Reading a nanobody interface with a MafI family immunity protein

The starting design is a nanobody that rests all three CDR loops on an acidic, largely helical face of its target, a MafI family immunity protein from an unclassified Streptomyces.

Target sequence: MTVRLWNQTCDHLDAARAQLTGLPDIDLSATMEFLEHNELGLAFDCLVDLGDDLDLPLSFWQHLDRAAREMRLYSDALHKPHLTAADFCRHQLSAASERE

Starting design: EVQLVESGGGLVQPGGSLRLSCAASGRTSIIYATGWFRQAPGQEREFVALIRKSRGRTDYSDSAKGRFTISRDNAKNTVYLQMNSLKPEDTGVYFCAAKIRKISEFEYWGQGTQVTVSS

Numbering is sequential along each chain, and residues belong to the binder unless marked as the target's. CDR1 lies against target Glu33 and Phe34, CDR2 against target Asp25, Asp27 and Asp53, and CDR3 against target Asp45, Asp49 and Asp52. All structures and effects of changes here are computed, not measured. Each trial modifies the parent sequence, meaning the best design so far.

1. Problem: Arg27 forms salt bridges with target Glu33 and Glu39, and Lys102 with target Asp52. Ser54 hydrogen-bonds to the target backbone, while Ile103 has no steady partner. Is predicted binding stronger or weaker with p.Arg27Lys/p.Ser54Ala/p.Lys102Ile/p.Ile103Thr? Solution: Much weaker, with no reliable placement. Disturbing several polar contacts may be responsible, but no single change can be blamed.

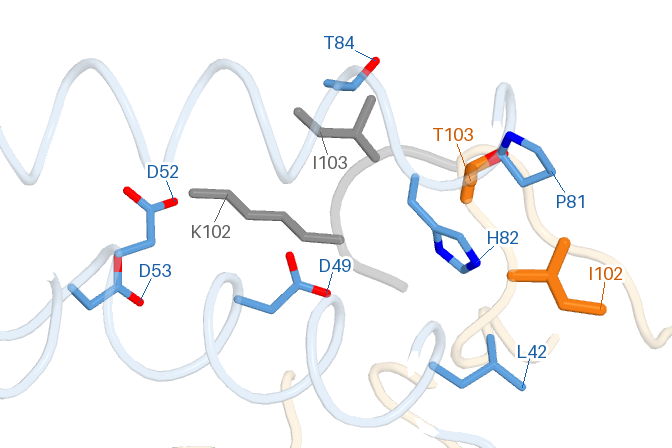
Changes p.Lys102Ile/p.Ile103Thr are overlaid on the parent pose near target Asp49 and Asp52, with old side chains gray, new ones orange and target residues blue. In every panel, a dashed line is a polar contact in that particular model; the text goes by what most predictions agree on, which may be fewer bonds.

2. Problem: Arg101 lies against target Asp45 and pairs with its charge. With p.Arg101Val, is the modelled complex more or less stable? Solution: Far less stable, and its arrangement becomes uncertain. A wholly nonpolar side chain may be a poor neighbor for this carboxylate.

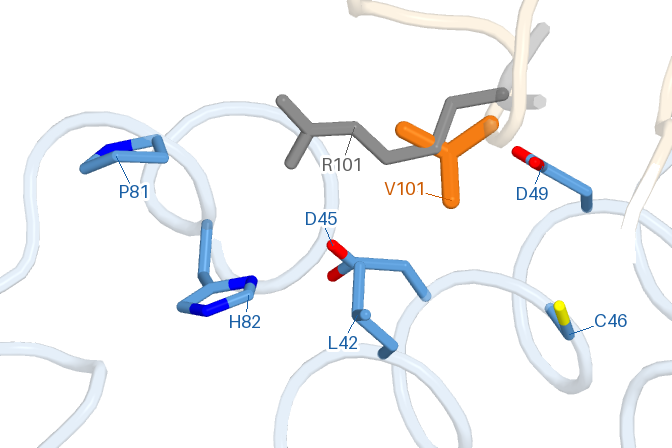
Change p.Arg101Val is shown near target Leu42, Asp45 and Asp49.

3. Problem: Ser29 hydrogen-bonds to target Ala30 and Glu33, and Arg55 to target Asp25. Arg52 and Arg101 pair with target Asp53 and Asp45, respectively. What does p.Ser29Pro/p.Arg52Glu/p.Arg55Gly/p.Arg101Trp do to predicted binding? Solution: It impairs binding severely, leaving no dependable pose. Removing three positive charges and adding a negative one probably suits this acidic face badly.

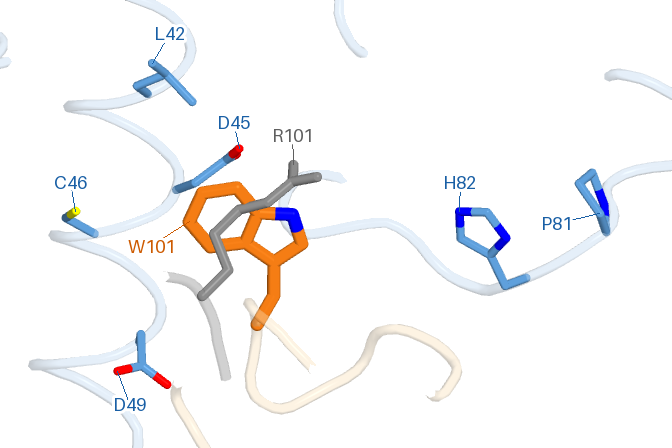
Change p.Arg101Trp is shown near target Asp45, Cys46 and Asp49.

4. Problem: Arg27 bridges target Glu33 and Glu39, Ile30 touches target Phe34, Tyr32 touches target Asp49, and Arg55 lies along target Asp25, Ile26 and Leu54. Is p.Arg27Lys/p.Ile30Val/p.Tyr32Asn/p.Arg55Tyr predicted to be affinity-enhancing, affinity-reducing or neutral? Solution: Strongly affinity-reducing, with no clear docking. Three CDR1 side chains shrink together, perhaps loosening that loop's fit.

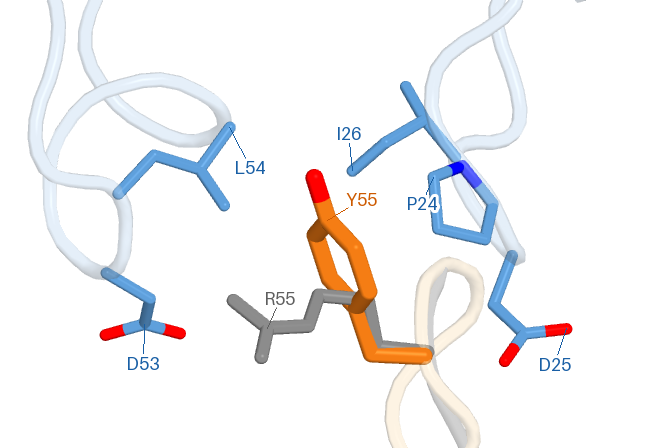
Change p.Arg55Tyr is overlaid on the parent pose near target Asp25, Ile26 and Leu54.

5. Problem: Ser29 hydrogen-bonds to target Glu33, Ser54 and Arg55 engage the target's Asp25 loop, and Ile103 lacks a regular contact. Is p.Ser29Arg/p.Ser54Asp/p.Arg55Ile/p.Ile103Leu expected to hold the target as well as before? Solution: Yes, and far better, so it becomes the parent sequence. Arg29 forms salt bridges with target Glu33 and Glu36. Asp54 makes a backbone hydrogen bond with target Asp27 and touches target Leu50, Leu103 reaches target Phe88, and Ile55 only grazes the surface. Lys102 gains target Asp53, while Tyr32 loosens from target Asp49. New charge pairs and nonpolar packing plausibly both help, though their shares are unknown.

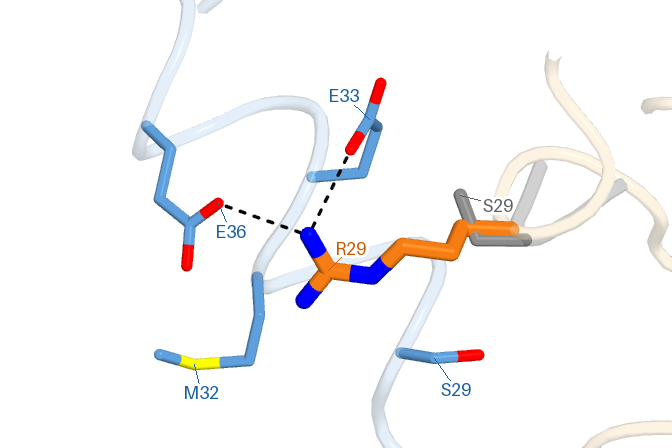
Change p.Ser29Arg is shown with target Ser29, Glu33 and Glu36.

6. Problem: Tyr32 now only brushes target Asp49 and Asp53, and Gly56 has no steady partner. Does p.Tyr32Phe/p.Gly56Val make predicted binding stronger or weaker? Solution: Stronger, and both changes carry forward. Phe32 settles against target Asp49, Val56 against target Asp25, and Ile55 against target Asp53. The closer fit seems to outweigh lost polar contacts, including Lys53's links to target Asp27 and Ser29.

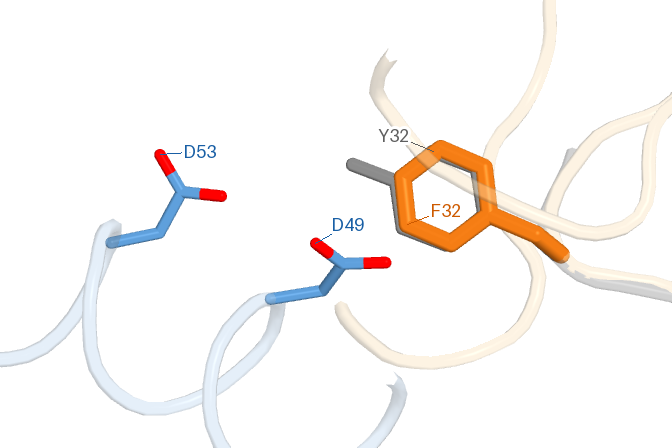
Change p.Tyr32Phe is shown with target Asp49 and Asp53.

7. Problem: Arg27, Arg101 and Lys102 each form two salt bridges with the target, and Phe32 rests on target Asp49. With p.Arg27Ala/p.Phe32Tyr/p.Arg101Ile/p.Lys102Ser, is the modelled complex more or less stable? Solution: Far less stable, with no trustworthy pose. Stripping three positive side chains at once is a likely cause.

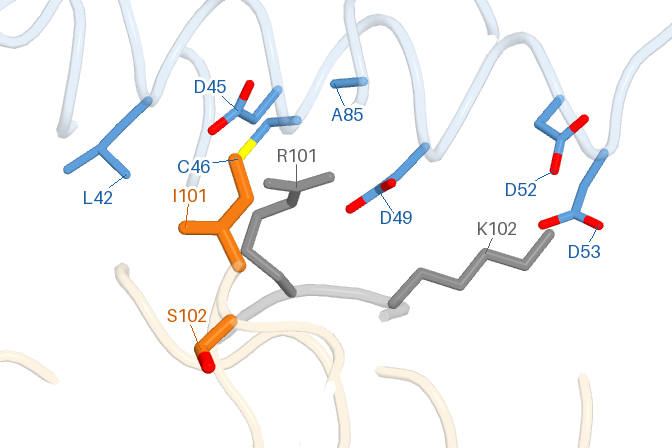
Changes p.Arg101Ile/p.Lys102Ser are overlaid on the parent pose near target Asp45, Asp49, Asp52 and Asp53.

8. Problem: Arg101 pairs with target Asp45 and Asp49. What does p.Arg101Thr do to predicted binding? Solution: It enhances binding and joins the parent sequence. Thr101 still touches target Asp45, and Leu103 gains target Thr84, so these salt bridges are dispensable here. Threonine is about valine's size, and its hydroxyl may suit the acidic surroundings better. However, valine was tried in a different parent, and the contacts do not explain the difference.

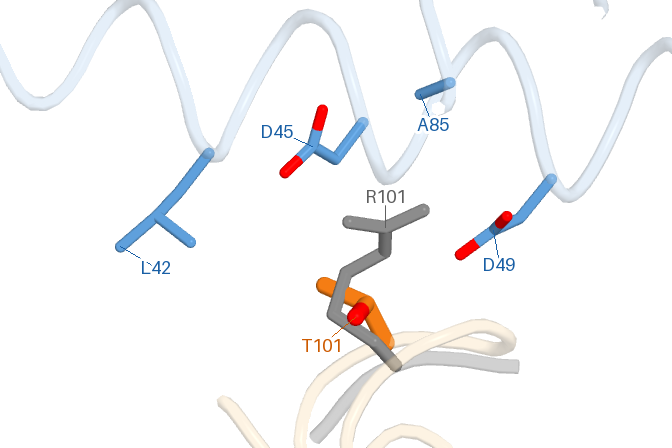
Change p.Arg101Thr is shown with target Leu42, Asp45 and Asp49.

9. Problem: Arg27 bridges target Glu33 and Glu39, while Asp54 contacts target Asp27 and Leu50. Is p.Arg27Lys/p.Asp54Lys predicted to enhance affinity, reduce it or be neutral? Solution: It reduces affinity sharply, and the placement becomes uncertain. Either change could be responsible, but extra positive charge is evidently no guarantee against this acidic target.

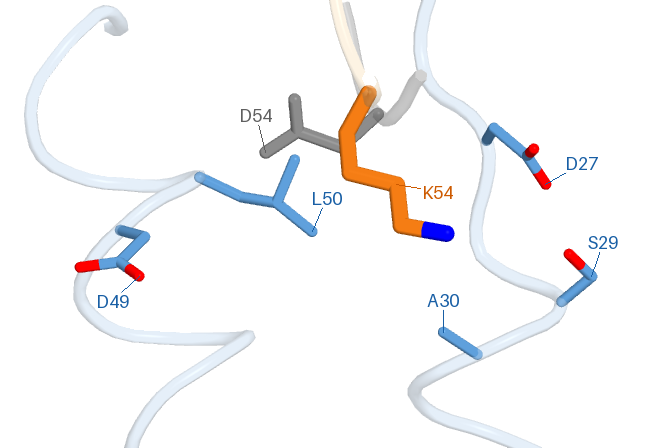
Change p.Asp54Lys is shown near target Asp27, Asp49 and Leu50.

10. Problem: Arg29 pairs with target Glu33 and Glu36, and Leu103 touches target Thr84 and Phe88. Is p.Arg29Asn/p.Leu103Arg expected to hold on as well as before? Solution: Yes, about as well, so the parent sequence stays. Asn29 loses both salt bridges but hydrogen-bonds to target Glu33 and Ala30. Arg103 keeps leucine's contacts and pairs with target Asp49 and Asp52. Gains in one loop may offset losses in the other.

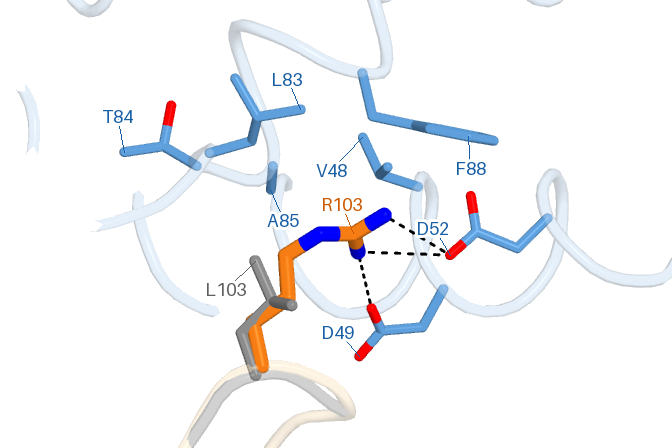
Change p.Leu103Arg is shown with target Asp49, Asp52, Thr84 and Phe88.

11. Problem: Ile30 and Ile100 both touch target Phe34, Arg52 pairs with target Asp53, and Lys102 with target Asp52 and Asp53. Is predicted binding stronger or weaker with p.Ile30Leu/p.Arg52Lys/p.Ile100Val/p.Lys102Thr? Solution: Much weaker, with no settled pose. Losing the lysine's charge is one suspect, and reshaping the packing around target Phe34 is another.

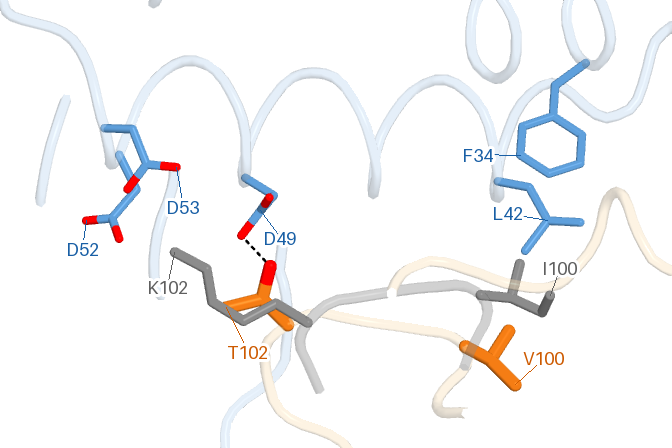
Changes p.Ile100Val/p.Lys102Thr are shown near target Phe34, Asp52 and Asp53.

12. Problem: Arg29 pairs with target Glu33 and Glu36, and Asp54 contacts target Asp27 and Leu50. With p.Arg29Ser/p.Asp54Gln, is the modelled complex more or less stable? Solution: Far less stable. Gln54 keeps aspartate's contacts, but Ser29 makes only a hydrogen bond to target Glu33. Val56 and Ile100 lose their packing and Lys102 loses target Asp53, suggesting a wider loosening.

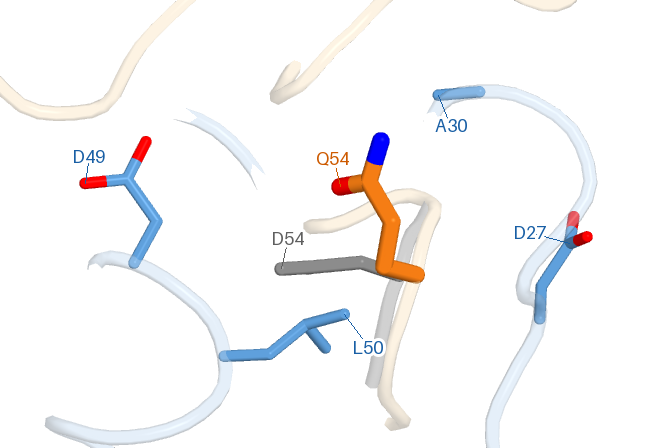
Change p.Asp54Gln is shown with target Asp27 and Leu50.

13. Problem: Asp54 sits by target Asp27 and Leu50, and Ile55 rests on target Asp53. What does p.Asp54Gln/p.Ile55Arg do to predicted binding? Solution: It impairs binding greatly. Gln54 keeps both neighbors and Arg55 pairs with target Asp53, yet distant Arg29 loses its links to target Ala30 and Glu36. Both glutamine variants fare badly, hinting that position 54 prefers a short side chain, though neither isolates it.

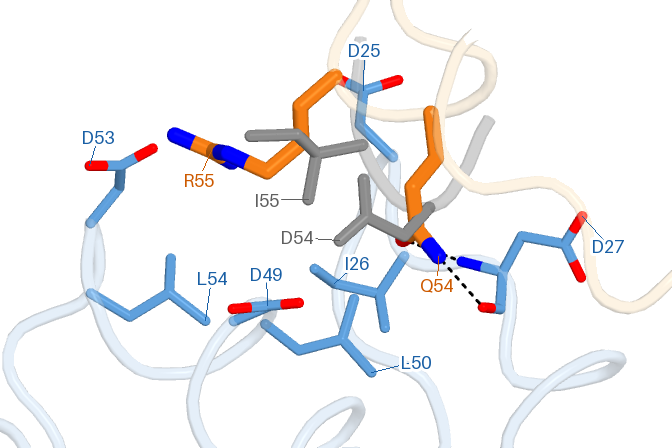
Changes p.Asp54Gln/p.Ile55Arg are shown with target Asp27, Leu50 and Asp53.

14. Problem: Val56 lies against target Asp25. Is p.Val56Gly predicted to be affinity-enhancing, affinity-reducing or neutral? Solution: Affinity-reducing. Glycine loses that contact, and Lys53's restored links to target Asp27 and Ser29 do not compensate. This single change shows that valine contributes, probably through packing or by stiffening the loop.

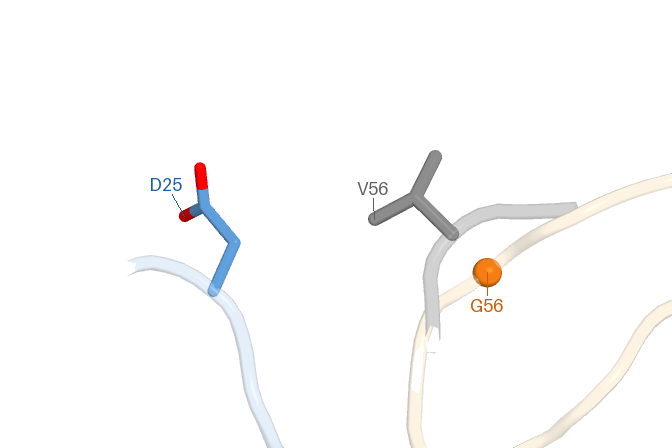
Change p.Val56Gly is shown beside target Asp25.

15. Problem: Arg27 bridges target Glu33 and Glu39, and Val56 touches target Asp25. Is p.Arg27Lys/p.Val56Ile expected to hold on as well as before? Solution: No, less well. Ile56 preserves its contact, whereas Lys27 has no steady partner, making it the likelier cause. Arginine's longer reach and broad guanidinium group may be needed to span both glutamates.

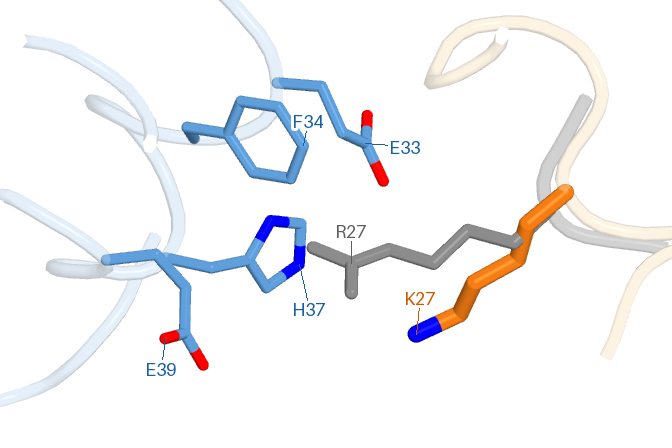
Change p.Arg27Lys is shown near target Glu33, His37 and Glu39.

16. Problem: Lys102 pairs with target Asp52 and Asp53, and its backbone hydrogen-bonds to target Asp49. Does p.Lys102Phe make predicted binding stronger or weaker? Solution: Much weaker, with no reliable docking. This lone change suggests that the aspartate cluster needs a positive partner, which an aromatic ring cannot supply.

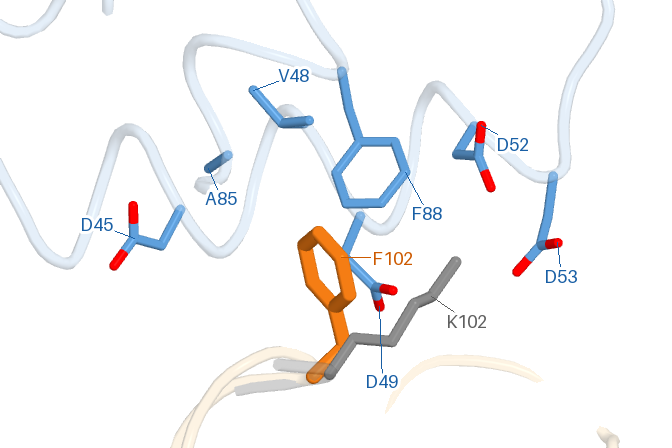
Change p.Lys102Phe is shown near target Asp49, Asp52 and Asp53.

The best design comes from trial 8 and carries p.Ser29Arg/p.Tyr32Phe/p.Ser54Asp/p.Arg55Ile/p.Gly56Val/p.Arg101Thr/p.Ile103Leu. It is predicted to bind far better than the starting design, with a confidently modelled interface.

Final design: EVQLVESGGGLVQPGGSLRLSCAASGRTRIIFATGWFRQAPGQEREFVALIRKDIVRTDYSDSAKGRFTISRDNAKNTVYLQMNSLKPEDTGVYFCAAKITKLSEFEYWGQGTQVTVSS

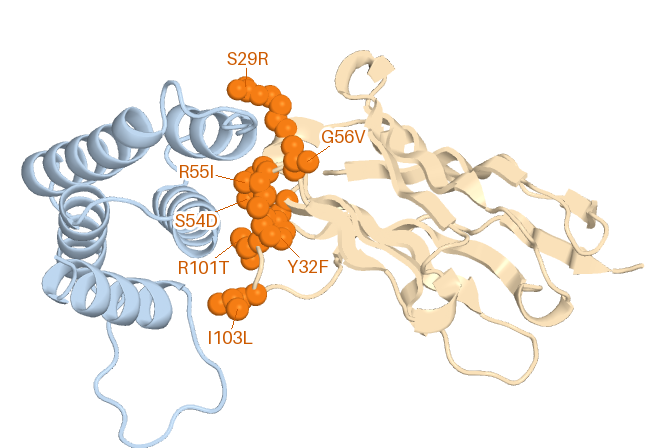
The final complex shows the target in pale blue and the binder in pale orange, with side chains that differ from the start as orange spheres.

The predictions favor well-placed positive side chains: Arg27 for target Glu33 and Glu39, Arg29 for target Glu33 and Glu36, and Lys102 for target Asp52 and Asp53. Arg52 and Arg57 also pair with target Asp53. Around these, the favored design packs Ile30 and Ile100 on target Phe34, Phe32 on target Asp49, Ile55 on target Asp53, Val56 on target Asp25 and Leu103 on target Phe88. It has short, polar residues at 54 and 101, and tolerates asparagine at 29 together with arginine at 103.

The clearest predicted costs come from phenylalanine at 102, glycine at 56 and, in the starting design, valine at 101. Changes tested only in combination also argue against lysine at 27 and long side chains at 54. On this acidic target, the predictions reward the placement of positive charge more than its amount.